# Reshaping a nanobody against L antigen family member 3

The target is L antigen family member 3 from Dermanyssoidea, possibly a single domain of it: MSCSEIPEQCKSTDDTSEVPKRHSVTFQIPMKSNAYAKIVQASLQVDPEPERSRCSKTIEVFDCDLRVHITGLDMKNLRNASTNFFELFDLVTQTIEQFGKD

The starting binder is a nanobody: QVQLQESGGGLVQAGGSLRLSCAASGHIPSSYWMGWFRQAPGKEREFVGAIHLSRGIKSYADSVKDRFTISRDNAKNTVYLEMNNLKPEDTAVYYCAAANVSALLFLLGGSGYYWGQGTQVTVSS

In silico complex, binder last:
Amino acid sequence: MSCSEIPEQCKSTDDTSEVPKRHSVTFQIPMKSNAYAKIVQASLQVDPEPERSRCSKTIEVFDCDLRVHITGLDMKNLRNASTNFFELFDLVTQTIEQFGKD
Amino acid sequence: QVQLQESGGGLVQAGGSLRLSCAASGHIPSSYWMGWFRQAPGKEREFVGAIHLSRGIKSYADSVKDRFTISRDNAKNTVYLEMNNLKPEDTAVYYCAAANVSALLFLLGGSGYYWGQGTQVTVSS
């Protein structure tokens, strides 16, 4: 099943706002190591927001950085998606730190 | 209180590079972001990029990712914007700003920011 935020939905001429501009942001998050970054990446990808997400989110690891690219149909959508991402990111990293140090 | 001072602006040929600096002359909480906005004549101010002071997370607008790089010197309380492969559409006044993470992401002119005076970047063809 394709992502519901795919351009096909945005290309519908029925009720879509005119030609909405895509809004996007990229976060580059330094991590302790490449291995740690990959664990975080995998943990964040296990539990996607399946149908309520109006944006795309890509999570990649480059060296010791987690690179996250988020798109949305407007600035408020982008803001909410970014806020939700960082809430999940903080939960995941706190959980890994709790178990990984032992 | 806190003052932000930009430097490094100027005239550059398309394809060229510039490095902007923003020095802070006071304490900025480590939970804040510092970064850059730009405004071309007749256009709205737009987010360019920022760095979170304690977490080191960098954020970039899509239009400048892969061309612009933000870094900081914690010892000198300074944030830098390295701009590479400059294009005429990058012509704007570049403003340094400091704010909490929510304000920076939602901001186009919000209160609670520290703002610099701006530095002109002009990219000619």

Residues are numbered sequentially along each chain, without an antibody numbering scheme. Every structure and outcome here is a computer prediction, and nothing has been measured in a lab.

The site on the target has two parts: strands carrying S24 through P30, R67 and H69, and a helical face running from M75 to D90. At the start, binder K58 and Y60 form backbone hydrogen bonds with target Q28 and T26. Binder W33, I57, S59 and L105 gather around target F27. On the helical side, binder R55 makes a salt bridge with target D90, and binder F106 rests against target R79.

Each mutant is built on the best design so far, called the parent, and compared with it.

1. Problem: Would the F106A mutant bind better or worse than the parent? Solution: Far worse, the prediction says. In the parent, this CDR3 phenylalanine lies against target R79. With alanine there, the binder has no reliable placement on the target. A flat ring can cover much of an arginine side chain, so the starting loop probably depends on support that a methyl group cannot give.

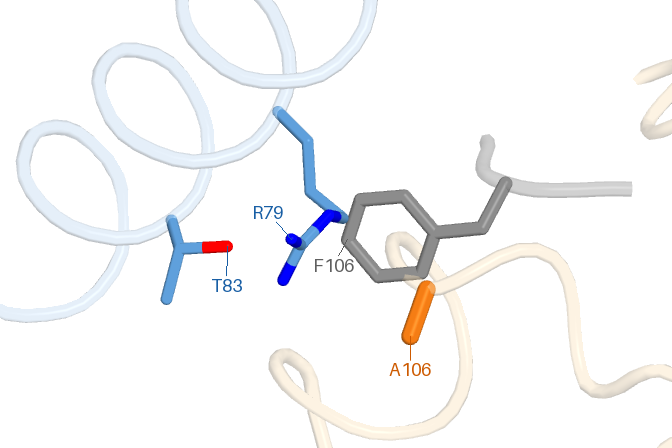
F106A beside target R79 and T83, with the old side chain in gray, the new one in orange and target residues in blue. Here and below, any dashes link polar atoms that lie close in one sampled model; the text goes by what most predictions agree on, which may be fewer bonds.

2. Problem: Is complex formation favoured or disfavoured by I57S+F106W? Solution: Strongly disfavoured in the model. Binder I57, in CDR2, normally touches a greasy cluster of target F27, I29 and F86, while binder F106 meets target R79. The mutant cannot be positioned with confidence. Serine may be too small and polar for the cluster, or tryptophan too bulky, but the pair does not separate these ideas.

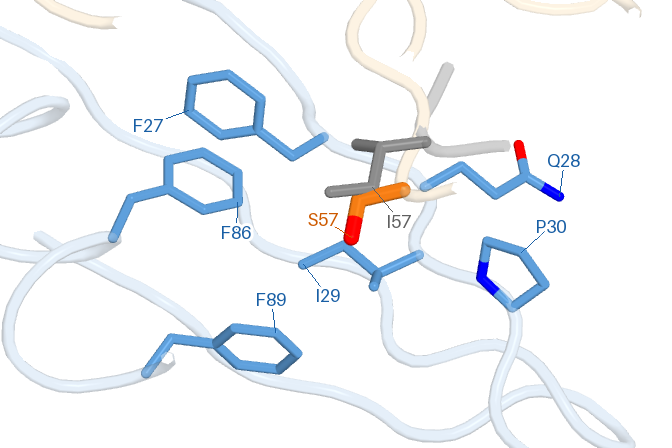
I57S among target F27, I29, F86 and F89.

3. Problem: R55Y+F106E would impair recognition of the target. True? Solution: True, severe impairment is predicted. The swaps remove the CDR2 charge that pairs with target D90 and the ring that covers target R79, and no convincing complex emerges. Glutamate might seem a natural partner for that arginine, but any such attraction fails to rescue this combination.

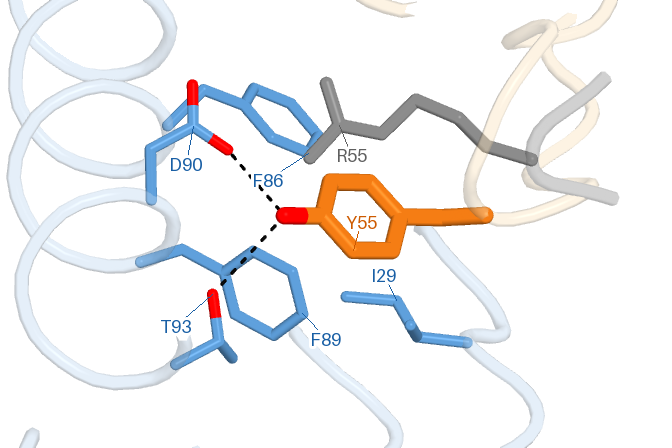
R55Y near target F86, F89, D90 and T93.

4. Problem: Is R55S+L105R neutral for binding? Solution: No, it is computed to be very detrimental. Serine cannot keep the salt bridge to target D90, and arginine puts a charge where CDR3 leucine touched target F27. Either could be costly, and the mutant's placement is too uncertain to say more.

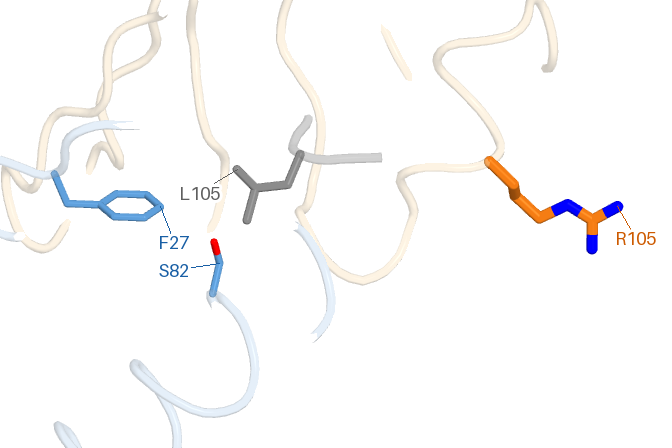
L105R near target F27 and S82, with the mutant laid onto the parent's pose.

5. Problem: Would the nanobody bind better or worse after W33S+L104M? Solution: Better, by prediction, and this mutant becomes the parent. Position 33 in CDR1 gives up its contact with target F27. Meanwhile, CDR3 position 104 goes from having no steady partner to touching target F27, S82, T83 and F86. The framework joins in too, with binder K65 against target T26 and binder D66 forming a salt bridge with target R67. Removing the tryptophan may make room for flexible methionine to settle between strand and helix, though neither swap is tested alone.

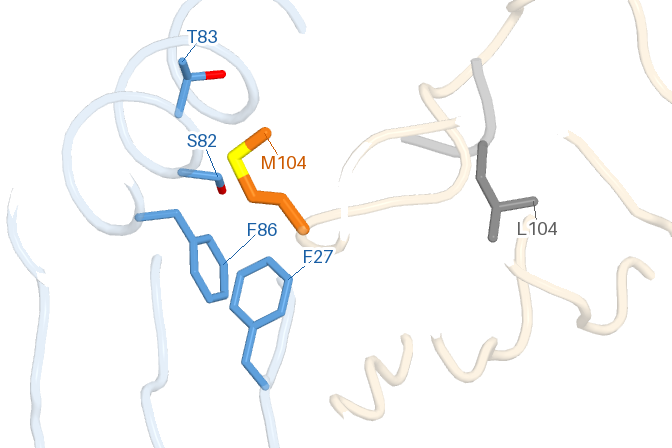
L104M among target F27, S82, T83 and F86, with the earlier binder laid onto the mutant's pose.

6. Problem: Is R55I+A103N a stronger or weaker binder than the parent? Solution: Much weaker, as modelled. Isoleucine cannot pair with target D90, and asparagine brings a polar group to a CDR3 position that only grazed target F27 and F86. No dependable arrangement is found. Replacing binder R55 again accompanies a large loss, which suggests that its salt bridge matters, although a second swap is present each time.

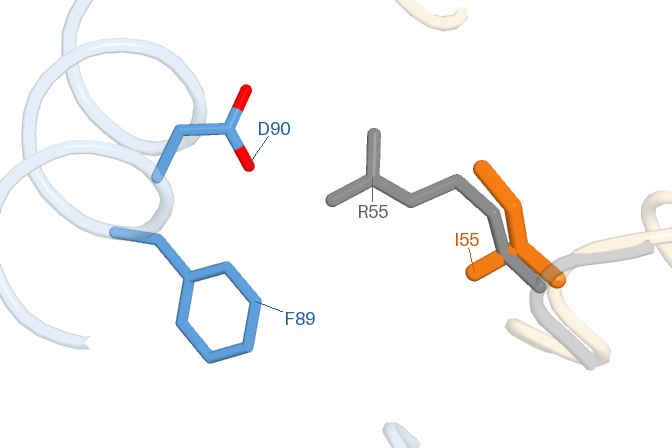
R55I beside target F89 and D90.

7. Problem: Would L108F bind better or worse than the parent? Solution: Better binding is predicted, and the swap is carried forward. Leucine at this CDR3 position touches only target M75, whereas phenylalanine also reaches target L78 and R79. The broader ring plausibly covers more of the helix's nonpolar surface, including the carbon stem of the arginine.

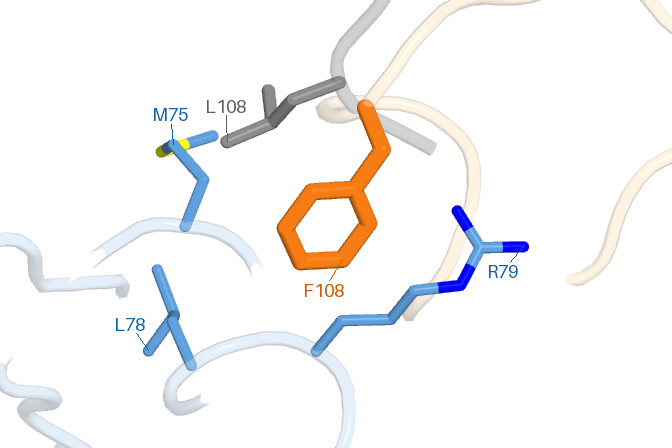
L108F against target M75, L78 and R79.

8. Problem: Does A103L+L107I favour or disfavour complex formation? Solution: Neither, according to the model, so the parent stays. Binder L103 makes fuller contact with target F27 than alanine did, and CDR3 position 107 trades target V25 for F27. Binder S59 gains a hydrogen bond to the backbone of target T26, while binder L105 loses the contact it has in this parent with target R79. The gains and losses seem to cancel.

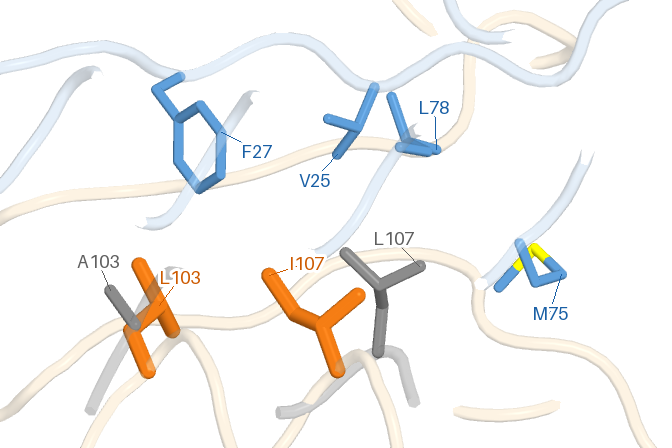
A103L+L107I with target V25, F27, M75 and L78.

9. Problem: S59R+L107N would impair recognition. True? Solution: True, and the expected loss is large. In the parent, S59 in CDR2 sits against target F27, and binder L107 against target V25. The mutant has no trustworthy bound structure. Both swaps look chemically awkward, since one brings a long, charged side chain to a nonpolar surface and the other brings an amide.

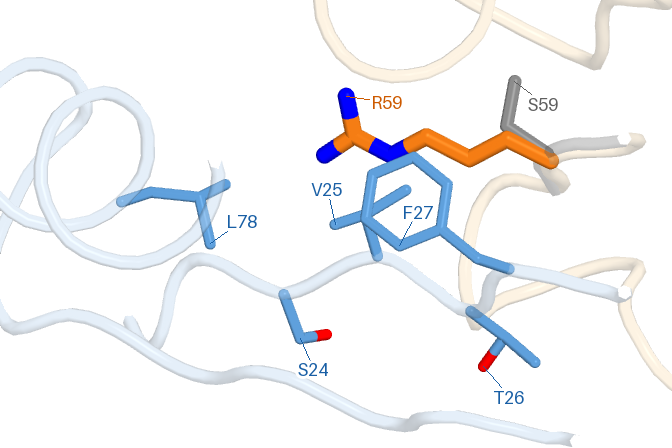
S59R near target V25, T26 and F27, with the mutant laid onto the parent's pose.

10. Problem: Is S59Y+F108I a neutral change? Solution: No, it is predicted to be detrimental. Tyrosine keeps target F27 and adds V25, but isoleucine only brushes target R79 where phenylalanine covered M75, L78 and R79. Binder M104 also loses target F27 and F86, and binder L105 leaves target R79. New contacts, including binder I57 with target F27 and binder F106 with target M75, apparently do not make up the difference.

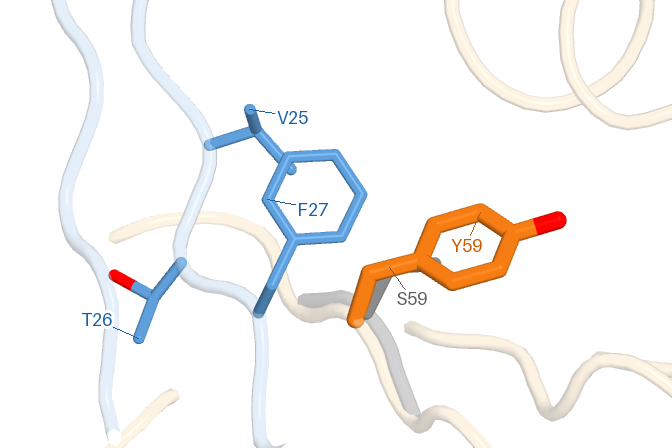
S59Y beside target V25, T26 and F27.

11. Problem: Would binding be better or worse after A103P+L105A? Solution: Better in the model, making this the new parent. Proline only skims target F27, as alanine did, and position 105 loses its contact with target R79, so the contacts do not explain the gain. Proline restricts the backbone and might hold CDR3 in a useful shape, but its effect is not isolated here.

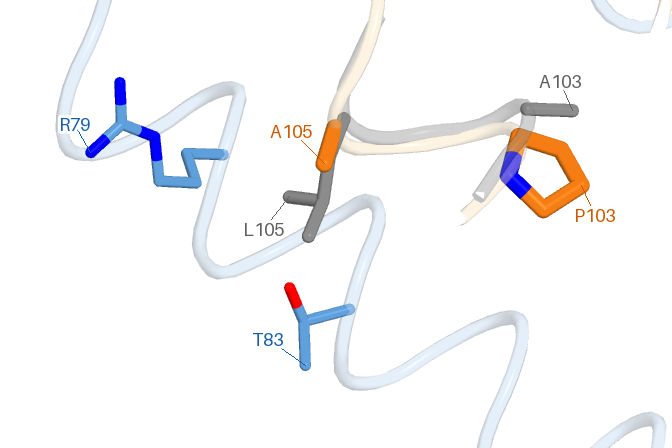
A103P+L105A with target R79 and T83.

12. Problem: Is M104A+F108L a stronger or weaker binder than the parent? Solution: Stronger, as computed, and both swaps are kept. Position 104 exchanges methionine's contacts with target F27, S82 and F86 for alanine's with S82 and T83. Position 108 returns to leucine, keeping target M75 and R79 but losing L78. Elsewhere, binder P103 now rests on target F27 and F86, and binder I57 gains target F27. Smaller side chains may let the loop sit closer. Phenylalanine at 108 helped an earlier parent, so the return to leucine may not be a benefit in itself.

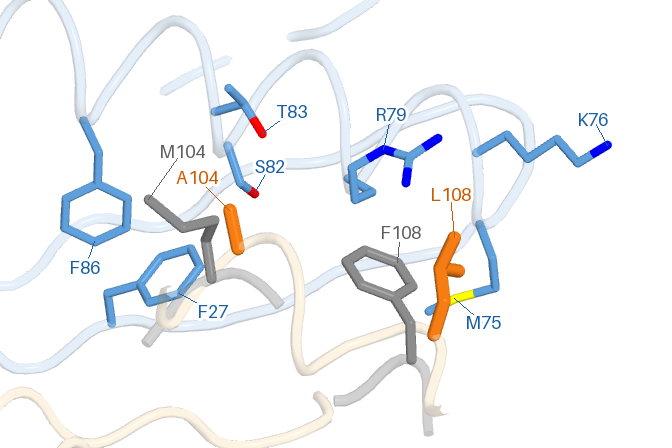
M104A+F108L with target F27, M75, R79, S82, T83 and F86.

13. Problem: Is complex formation favoured or disfavoured by P103A+A104F? Solution: Heavily disfavoured, the model suggests. Position 103 loses target F27 and F86, position 104 loses target S82 and T83, and neither finds another steady partner. A new hydrogen bond from binder D62 to target T26 does not compensate. The ring may not fit against the helix, the loop may miss its proline, or both.

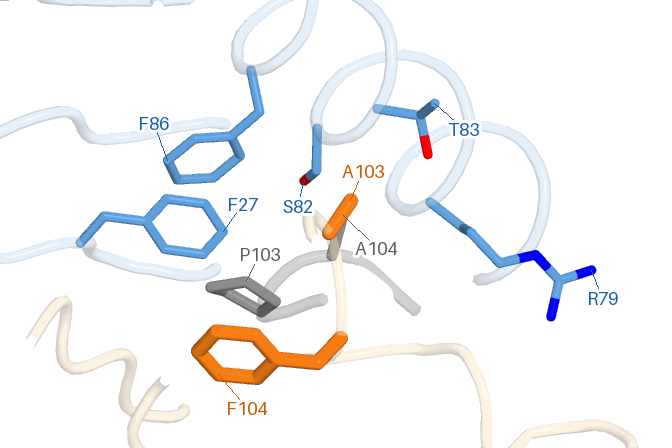
P103A+A104F near target F27, S82, T83 and F86.

14. Problem: L107D would impair recognition. True? Solution: True, predicted recognition falls sharply. The parent's leucine spans target V25 on the strand and L78 on the helix. With aspartate, the model finds no convincing way to seat the binder. The likely cause is the cost of pulling a charge out of water and into a hydrophobic patch.

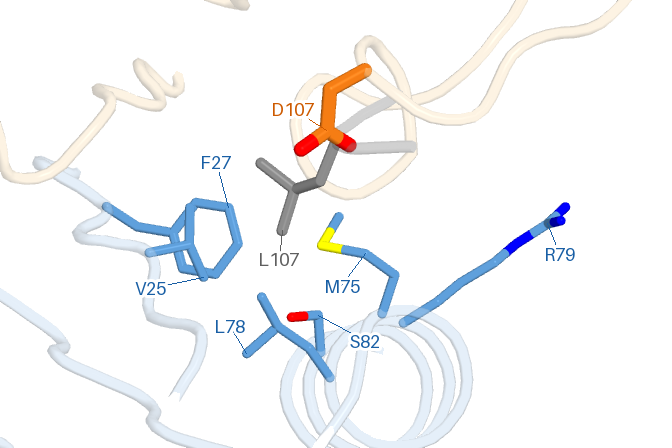
L107D among target V25, F27, M75 and L78.

15. Problem: Is S59N neutral as far as binding goes? Solution: No, it is modelled as highly detrimental. Asparagine keeps serine's contact with target F27 and adds V25. Binder D62 gains a hydrogen bond to target T26 and binder L107 reaches target M75, while binder I57 loses target F27. These contacts hardly account for so large a drop. Perhaps the space beside the paired backbones suits only a small side chain, which would also fit the arginine and tyrosine mutants.

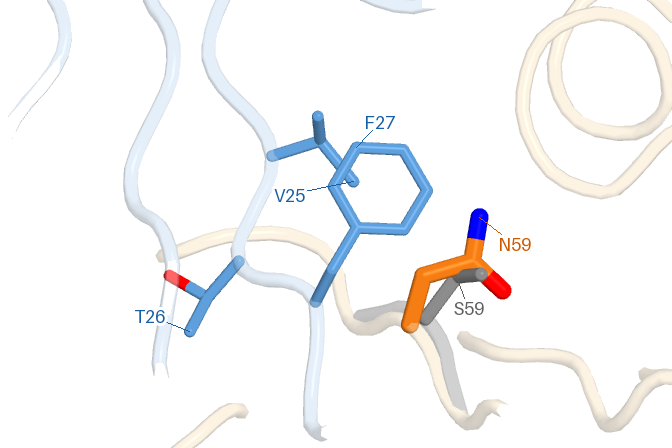
S59N beside target V25, T26 and F27.

16. Problem: Is G56K+A104N a stronger or weaker binder than the parent? Solution: Far weaker, by prediction. Lysine in CDR2 stays at the fringe of target Q28 and P30, as glycine did. Asparagine keeps target S82, reaches F86 and hydrogen bonds to T83, but binder P103 comes off target F27. The new bond may be worth less than the close fit it disturbs.

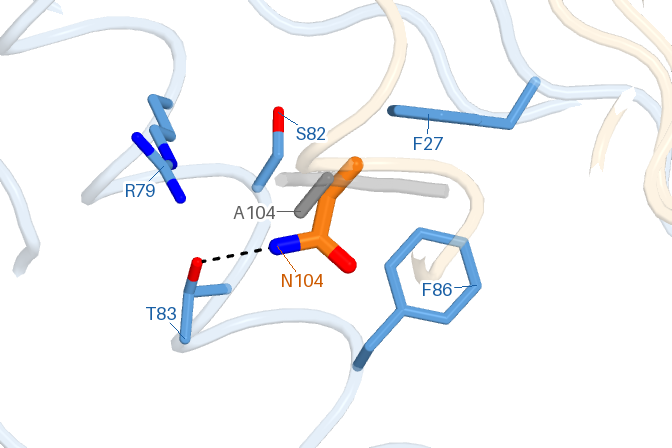
A104N among target F27, S82, T83 and F86.

17. Problem: Would G56R+L107I bind better or worse than the parent? Solution: Neither, with about the same binding expected, so the parent is retained. Position 56 still only grazes target Q28 and P30. Isoleucine at 107 keeps target L78 and exchanges V25 for M75 and R79, so another hydrophobic side chain seems acceptable. The tolerance of arginine at 56 also hints that A104N was the main trouble in the previous mutant.

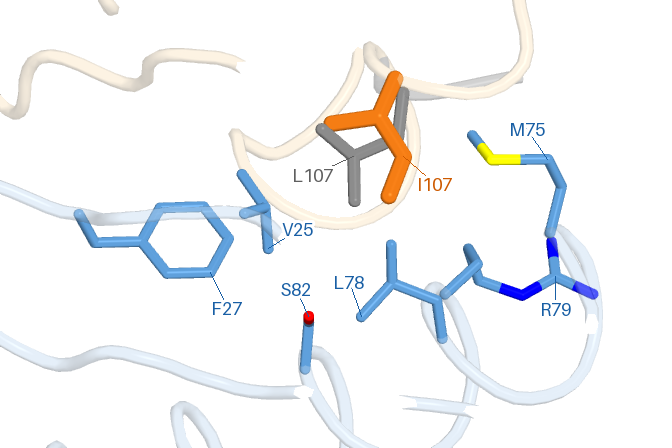
L107I with target V25, M75, L78 and R79.

18. Problem: Does I57W+A104E favour or disfavour complex formation? Solution: It is computed to disfavour it greatly. Binder I57 had fitted against target F27, I29 and F86, and binder A104 against target S82 and T83. The mutant's position on the target is unresolved. Both swaps add bulk and one adds charge, so crowding or charge burial could be responsible.

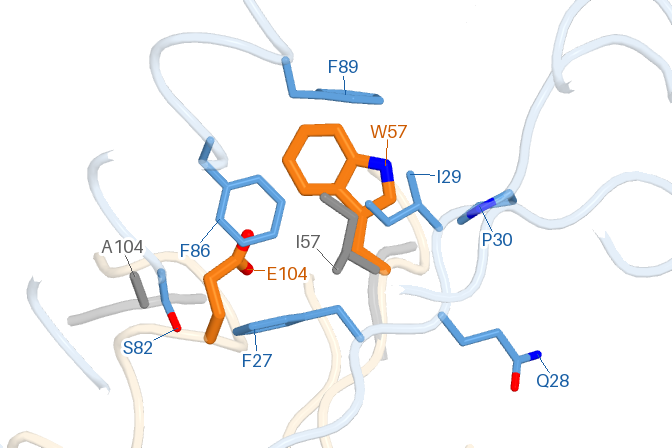
I57W+A104E near target F27, I29, S82 and F86, with the mutant laid onto the parent's pose.

19. Problem: P103D would impair recognition. True? Solution: True, the model expects poorer recognition. Proline's packing against target F27 and F86 dwindles to a glancing touch with aspartate. Binder I57 also loses target F27, although binder D62 gains a hydrogen bond to target T26. A carboxylate is probably a poor substitute for a rigid, nonpolar ring beside these aromatic residues.

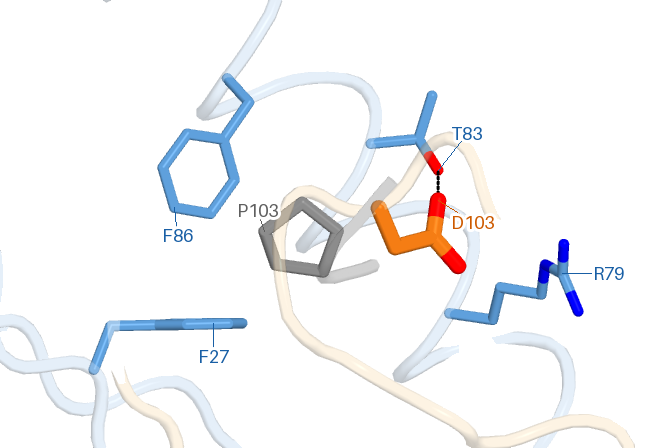
P103D near target F27, R79, T83 and F86.

The best design overall is mutant 12, which is predicted to bind far better than the starting nanobody and has a confidently modelled interface. Its net changes are W33S+A103P+L104A+L105A, since position 108 ends as the leucine it began with.

Its sequence is: QVQLQESGGGLVQAGGSLRLSCAASGHIPSSYSMGWFRQAPGKEREFVGAIHLSRGIKSYADSVKDRFTISRDNAKNTVYLEMNNLKPEDTAVYYCAAANVSPAAFLLGGSGYYWGQGTQVTVSS

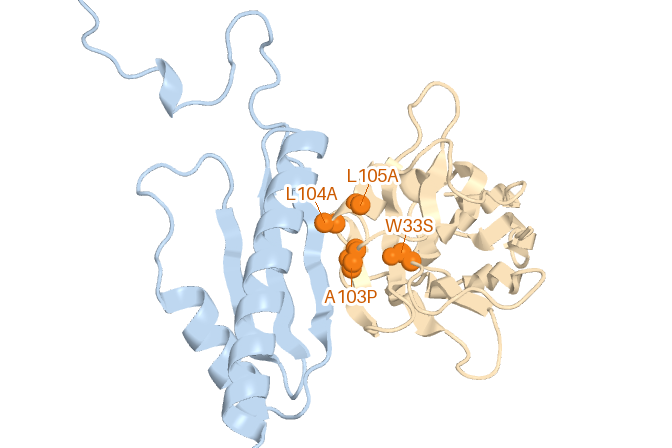
The final complex, with the target in pale blue, the binder in pale orange and the side chains that differ from the start as orange spheres.

So what does this target want from a binder? Along its strands, the predictions favour backbone pairing of binder K58 and Y60 with target Q28 and T26, flanked by a hydrophobic I57 and a small S59 on the binder against target F27. Polar links surround this core: salt bridges from binder R55 to target D90 and from binder D66 to target R67, and a hydrogen bond from binder D62 to target H69.

In CDR3, they favour compact, nonpolar side chains. That means proline at 103 against target F27 and F86, alanine at 104 against target S82 and T83, leucine or isoleucine at 107 by target L78, and leucine (or, in an earlier parent, phenylalanine) at 108 over target M75 and R79. The clearest things to avoid are negative charge at binder 103 or 107 and enlarging binder S59. Binder F106 is also best left alone, since the starting design depends on it, even though it is not among the final contacts. Paired swaps argue more tentatively against replacing binder R55 or I57, and against aromatic, amide or acidic side chains at 104.